# An antibody Fv against a DUF982 protein, edit by edit

The starting design was an antibody Fv that sat across the helices and an adjoining loop of a DUF982 domain-containing protein from the Rhizobium/Agrobacterium group. All structures and outcomes here were computed, and none was tested experimentally.

Target: MTTSELKVAVRPLHVEIDGVGRYRQVFSVDDLAALLLGGGWPQSAKADPAFHRALATSLDAMELYIDPETAREAFVRAAHAAGMHVLPDDMAEMRKAG

Starting design: VH: EVQLVESGGGLVQPGGSLRLSCAASGFTFSSYHMSWVRQAPGKGLEWVSVIKKSGATGYADSVKGRFTISRHNSKNTLYLQMNSLRAEDTAVYYCARSTRTDSVWGQGTTVTVSS VL: DIVMTQSPSFLSASVGDRVTITCRASQGIRFLLAWYQQKPGKAPKLLIYAAIALQSGVPSRFSGSGSGTEFTLTISSLQPEDFATYYCQQKNSKSPYTFGQGTKLEIK

In silico complex, binder last:
């Protein structure tokens, strides 16, 4: 994928979207939107309000209307609502569960 | 409340010129891309022009070279300078706040190009 | 320029019907597609953004689907207030941000 447009960076994360224990790394708000709308995002989770908020904030961040961190926070909530872990965000909780 | 109010429409002869204005309120005007969209009587919507918050502009092929979009951020005003007007430019012209997640439109101003 | 083609251009239907309107892009636009409703004498109203996301205040009987080049707006059970003209618009990364030609939905 080649683009002449600079992508808006986000504080990096890894989301468990490629199967149990299988993570994909994210570096930009464009990546967030692509994952939300891609085939890997559970269809049943797309009805959740968290999904719609993550998508809207990702689009707004791509146009520099809001801070990318706001889009990142919304994405993590949407991932959690869809049953996916996010690293490093979930490291402490995952260690407790063992 | 976000509001967009267009003005400057009227009757003009072919080959004439007209300048439309759009007064914006209720938001930080300089932070948004702004667009003009027109609709000929009984016809569909036609995107006309955009000016990005950066100042970068884009135009539909049908108006390129004849229309100029501009903005005056301290006056919260968007403009469309229309030159070399043709009968097919007859339309209601809408001002719109252009985002991918929201849509705010003015009421439109009517431009009639007729002998 | 990306050409947006809607079908059908005209549709006659009854209250309670399920209707489907399609929009095809001449090249890939990913998910950057909006659907609008317009009633006579009024400015368009955004229904759906990013192909599938319902705008605030829009009834749940409206839904959007598709990506890439093929997109669908569905109204699951028509209400009297839904008789209007519907437009798709692509909002890809660069202009022009073209509209489809519209689909007029009328009472049968």

Numbering is sequential along each chain, not by an antibody scheme. Heavy Tyr32, His33, Ser98 and Thr99 gathered around target Tyr65 in the loop, with heavy Lys53 against target Leu64. Heavy Arg100 and Thr101 met the helical stretch from target Ala56 to Glu63. Light Phe31, Tyr49 and Ile52 covered a hydrophobic patch formed by target Ala33, Leu37, Ala56 and Leu59. Each mutant was made from, and compared with, the best design so far, called the parent sequence.

## CDR-H2 and the light-chain contacts

Heavy Lys53Asp, in CDR-H2, was predicted to diminish binding. The lysine had leaned on target Leu64 and hydrogen-bonded to its backbone, whereas the mutant could not be placed reliably. A short carboxylate may have been unwelcome so near target Glu63.

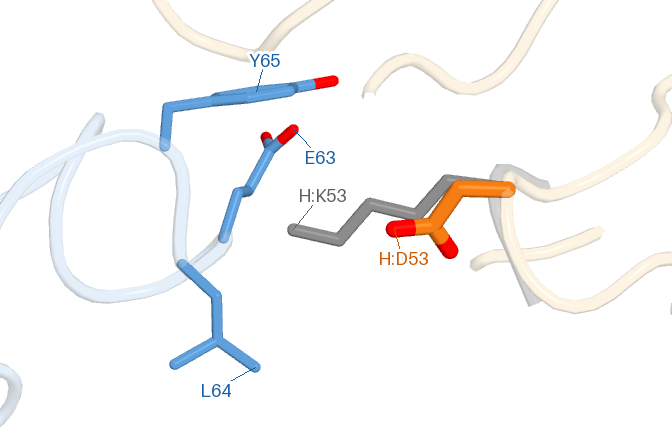
Heavy Lys53Asp is laid onto the parent's pose, with the old side chain gray, the new one orange, and target Glu63, Leu64 and Tyr65 blue. Dashes in these pictures mark polar contacts in a single prediction; the text goes by what most predictions agree on, which may be fewer bonds.

With light Phe31Ile, in CDR-L1, predicted affinity fell sharply. The ring had covered target Ala33, Leu37 and Leu59, and no dependable pose emerged without it. Isoleucine is also hydrophobic, so side-chain shape probably mattered.

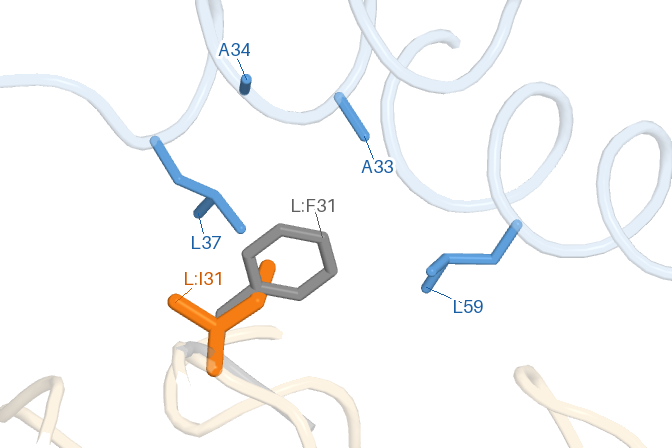
Light Phe31Ile is overlaid on the parent's pose beside target Ala33, Ala34, Leu37 and Leu59.

Light Ala50Leu with light Ile52His, both in CDR-L2, badly underperformed in silico. The alanine had grazed target Leu37, Leu55 and Leu59, and the isoleucine had rested on target Leu37. The mutant's placement was uncertain, and either crowding by leucine or the polarity of histidine could have contributed.

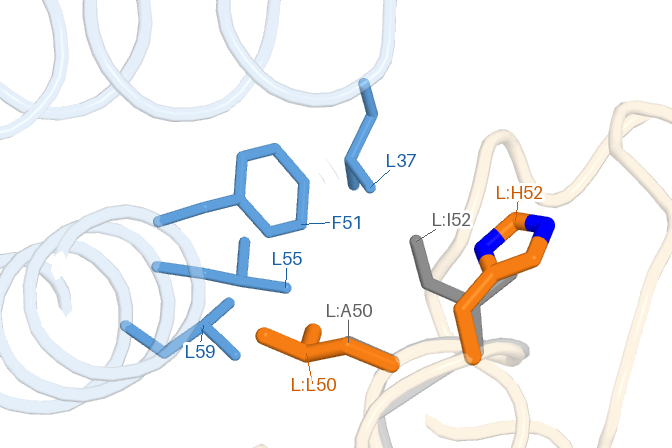
Light Ala50Leu and Ile52His are overlaid on the parent's pose with target Leu37, Phe51, Leu55 and Leu59.

Light Phe31Leu with light Ile52Leu was predicted to be strongly deleterious. Both original residues had touched target Leu37, and the mutant found no convincing pose. Losing the ring was a plausible cause, although this pair alone could not separate the edits.

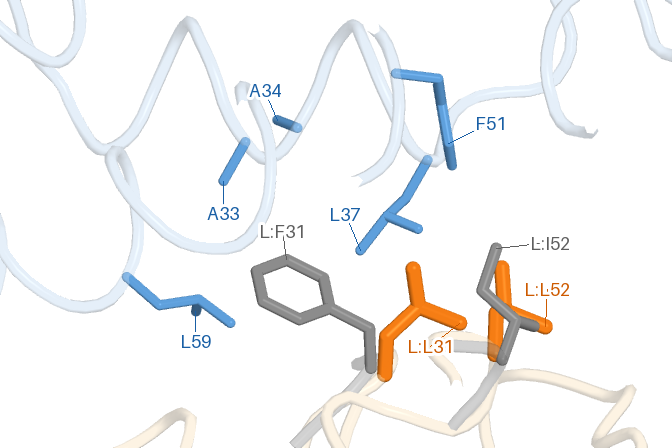
Light Phe31Leu and Ile52Leu are overlaid on the parent's pose with target Ala33, Ala34, Leu37, Phe51 and Leu59.

When heavy Lys53Tyr was combined with light Ser93His, in CDR-L3, predicted affinity decreased. The lysine had held target Leu64, while the serine had only brushed target Glu5. Both edits introduced bulky rings, but without a reliable pose neither could be singled out.

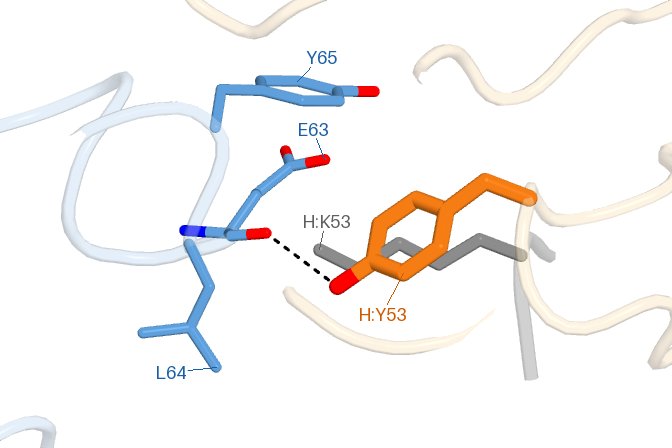
Heavy Lys53Tyr is shown with target Glu63, Leu64 and Tyr65.

Light Phe31His was predicted to be neutral and was not carried forward. Histidine kept the contact with target Leu37, though not those with target Ala33 and Leu59. Set against the isoleucine and leucine mutants, this suggested that a flat aromatic ring mattered more than hydrophobicity alone.

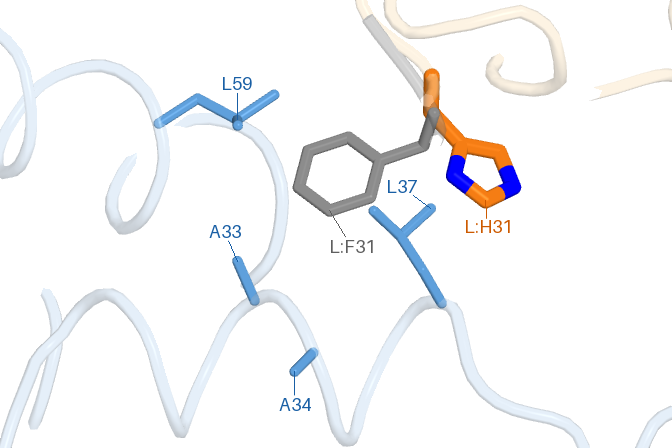
Light Phe31His is shown with target Ala33, Ala34, Leu37 and Leu59.

The framework edit light Tyr49Lys underperformed in silico. Tyrosine had lain against target Ala56 and Leu59, and the mutant's position was unresolved. That nonpolar surface probably offered little compensation for burying a charge.

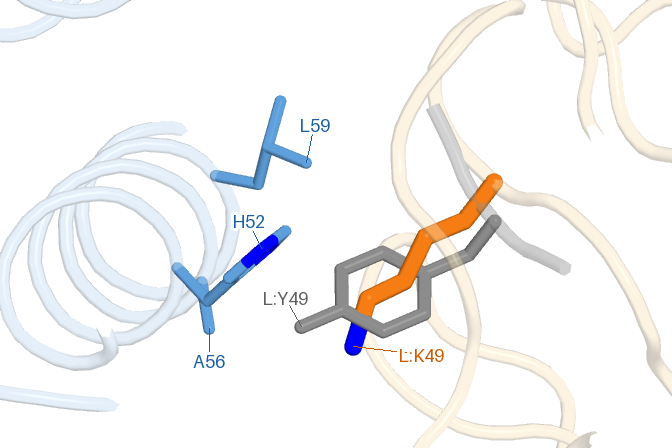
Light Tyr49Lys is shown with target His52, Ala56 and Leu59.

Heavy Lys53Ile left predicted affinity about the same, so the parent sequence kept its lysine. Isoleucine traded the contact and backbone hydrogen bond with target Leu64 for packing against target Tyr65. The positive charge therefore seemed dispensable when an aliphatic contact took its place.

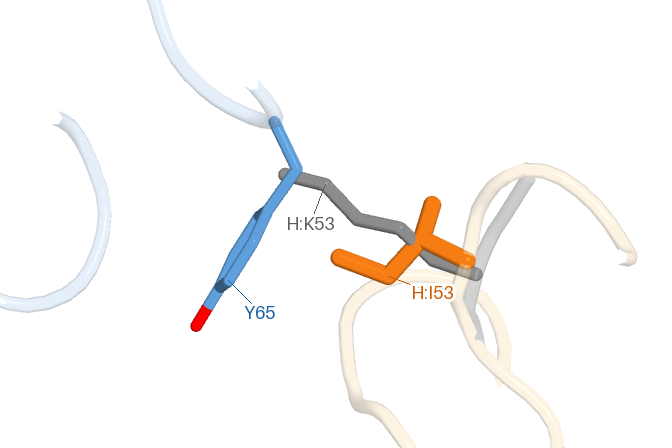
Heavy Lys53Ile is shown by target Tyr65, with the old binder laid onto the new pose.

## CDR-H3 and the neighbouring light-chain loops

With heavy Arg100Leu, in CDR-H3, predicted affinity rose sharply, and this mutant became the parent sequence. Arginine had formed a salt bridge with target Glu63. Leucine gave that up, kept the packing and backbone hydrogen bond to the same residue, and reached target Leu59 and Met62. Light Phe31 also picked up target Ala34. Covering this hydrophobic surface was apparently worth more than the ion pair.

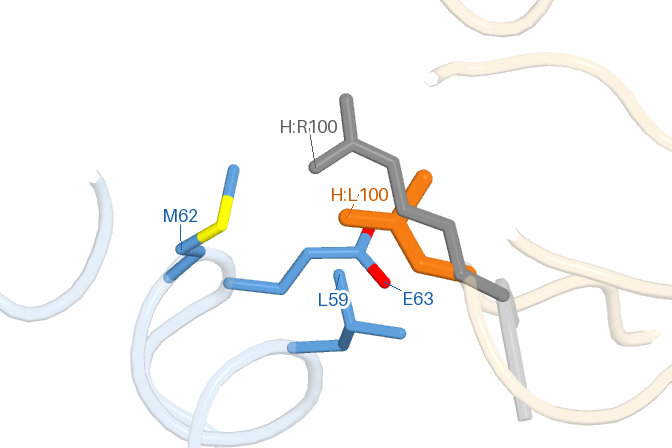
Heavy Arg100Leu is shown with target Leu59, Met62 and Glu63.

Light Leu32Pro, in CDR-L1, was predicted to be deleterious. Neither residue touched the target consistently, but contacts shifted elsewhere. Heavy Leu100 lost target Met62, light Phe31 lost target Ala33, and light Arg30 lost its salt bridge to target Asp30, while light Ile52 gained target Phe51. Proline's constrained backbone may have reshaped the loop.

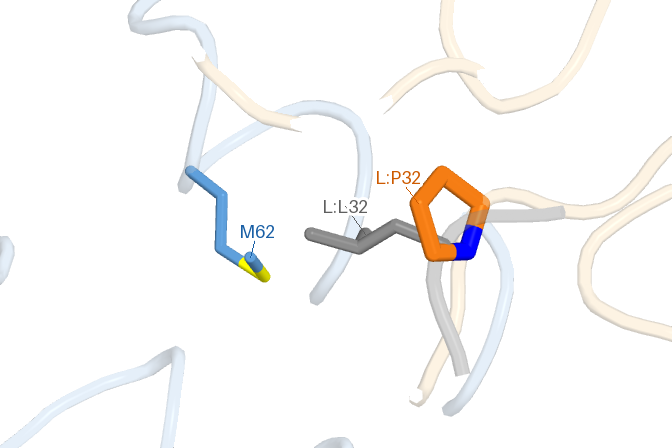
Light Leu32Pro is shown with target Met62.

Light Ile52Leu alone performed about like the parent sequence in silico and was not kept. Either isomer sat against target Leu37. This pointed to light Phe31Leu as the likelier problem in the earlier pair, although the parent sequence had since changed.

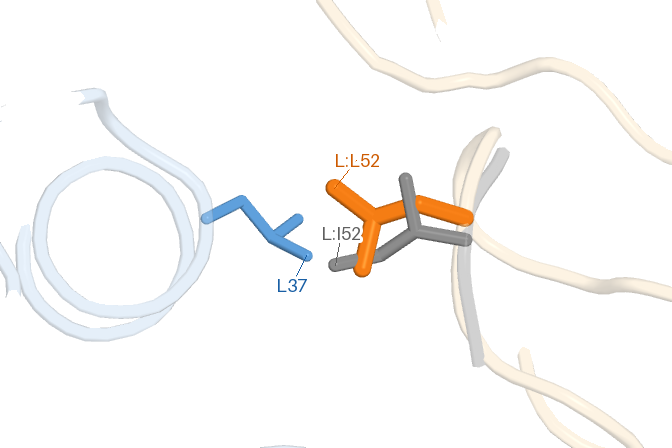
Light Ile52Leu is shown with target Leu37.

Heavy Thr101Ile with light Ala50Asp was predicted to diminish binding greatly. The threonine had touched target Ala56 and Leu59 and hydrogen-bonded to target Asp60, while the alanine had skimmed target Leu37 and Leu59. No trustworthy pose resulted. Removing the hydroxyl, placing a charge beside leucines, or both could have been responsible.

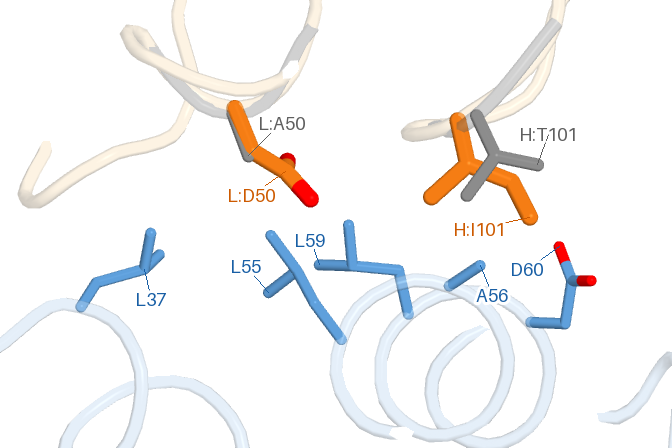
Heavy Thr101Ile and light Ala50Asp are overlaid on the parent's pose with target Leu37, Leu55, Ala56, Leu59 and Asp60.

Light Phe31Ile, now in the heavy Leu100 background, again caused a large decrease in predicted affinity. Phenylalanine had spanned target Ala33, Ala34, Leu37 and Leu59, and the mutant could not be positioned with confidence. The added heavy-chain packing evidently did not make the ring expendable.

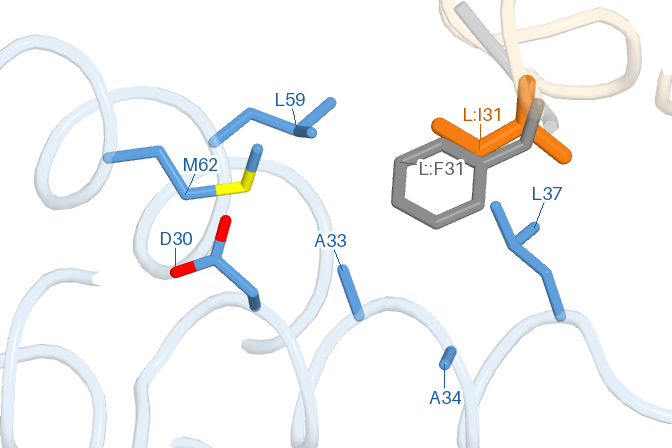
Light Phe31Ile is shown with target Asp30, Ala33, Ala34, Leu37, Leu59 and Met62.

## Around target Asp60 and Tyr65

Heavy Ser31Gly, in CDR-H1, with heavy Thr99Glu, in CDR-H3, underperformed by a wide margin in silico. Serine and glycine alike only grazed target Tyr65. Glutamate preserved threonine's packing against that tyrosine but brought a negative charge close to target Asp60. Repulsion was the likelier explanation, though the glycine's effect was not isolated.

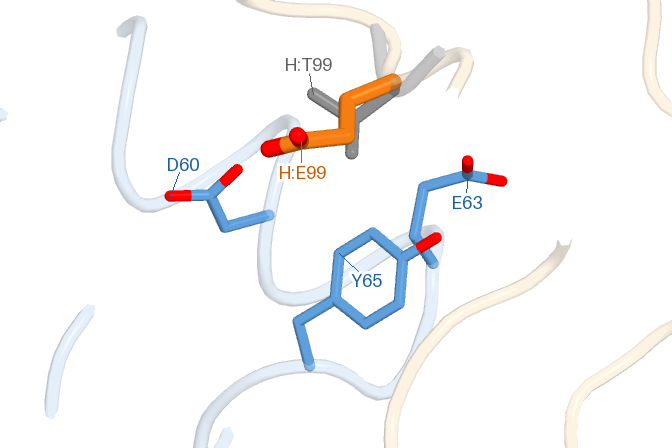
Heavy Thr99Glu is shown with target Asp60, Glu63 and Tyr65.

Heavy Thr101Arg was predicted to boost binding and entered the parent sequence. Arginine retained the contacts with target Ala56 and Leu59, and replaced the hydrogen bond to target Asp60 with packing and a salt bridge. Light Ala50 also settled against target Leu37. A long aliphatic stem with a positive tip seemed to suit this boundary between nonpolar and acidic surface.

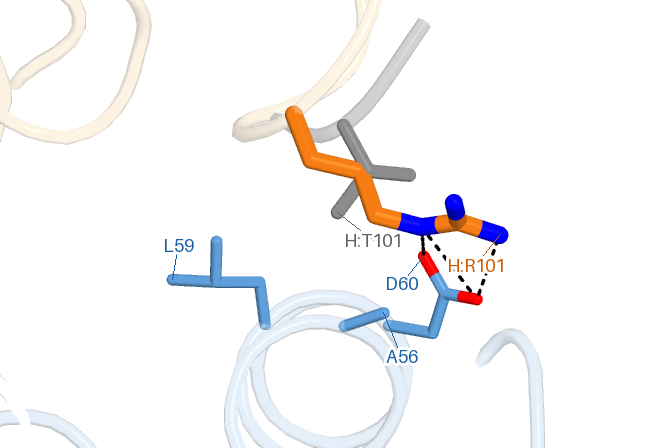
Heavy Thr101Arg is shown with target Ala56, Leu59 and Asp60.

Heavy Thr99Arg with light Ile52Gln was predicted to be beneficial, and both edits were kept. Arginine stayed against target Tyr65 and added a salt bridge to target Asp60. Glutamine stayed against target Leu37 and added hydrogen bonds to its backbone and to target Lys46. Heavy His33 gained contacts with target Glu63 and Tyr65, and heavy Ser98 a backbone hydrogen bond to that tyrosine. Meanwhile, heavy Arg101 lost target Leu59 and light Ala50 lost target Leu37. Both edits made new polar contacts, so neither could take sole credit.

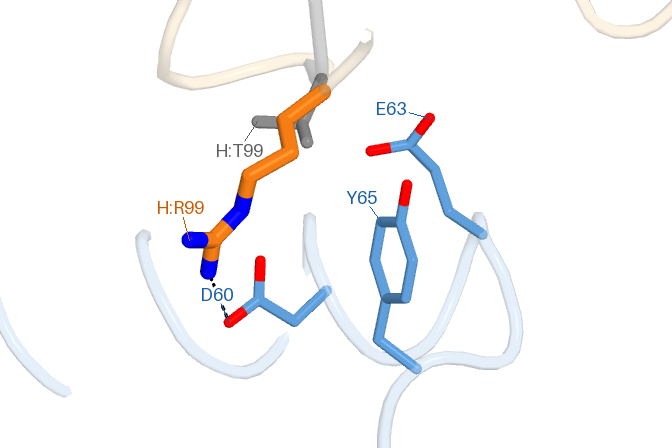
Heavy Thr99Arg is shown with target Asp60, Glu63 and Tyr65.

## The whole interface

The best design carried heavy Thr99Arg, Arg100Leu and Thr101Arg, plus light Ile52Gln. It far outperformed the starting design in silico, and its interface was modelled with confidence.

Final design: VH: EVQLVESGGGLVQPGGSLRLSCAASGFTFSSYHMSWVRQAPGKGLEWVSVIKKSGATGYADSVKGRFTISRHNSKNTLYLQMNSLRAEDTAVYYCARSRLRDSVWGQGTTVTVSS VL: DIVMTQSPSFLSASVGDRVTITCRASQGIRFLLAWYQQKPGKAPKLLIYAAQALQSGVPSRFSGSGSGTEFTLTISSLQPEDFATYYCQQKNSKSPYTFGQGTKLEIK

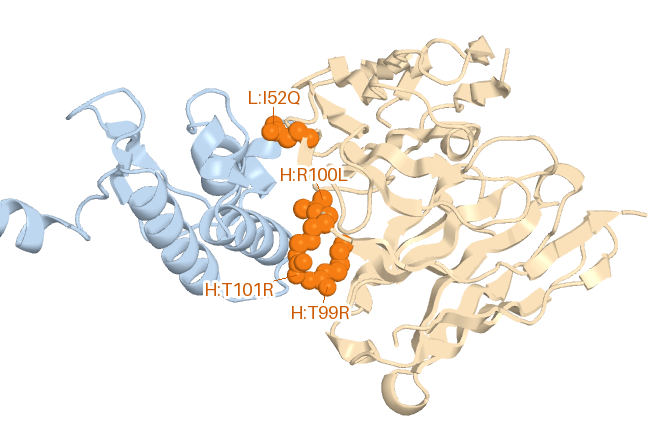
The final complex is shown with the target pale blue, the binder pale orange and the side chains that differ from the start as orange spheres.

In CDR-H3, the predictions favored a hydrophobic residue between positive charges: leucine at heavy 100 against target Leu59 and Met62, with arginines at heavy 99 and 101 facing target Asp60. Heavy Tyr32, His33 and Ser98 held target Tyr65 but were never varied, and heavy 53 accepted lysine or isoleucine.

On the hydrophobic patch, they favored a flat ring at light 31, along with keeping light Tyr49 and the small light Ala50. Light 52 accepted isoleucine, leucine or glutamine against target Leu37, though glutamine was tested only alongside heavy Arg99.

The predictions argued against acidic residues at heavy 53 and 99, branched aliphatics at light 31, proline at light 32, lysine at light 49, and bulk or charge at light 50. The warnings for heavy 99 and light 50 rested on paired edits and were less certain.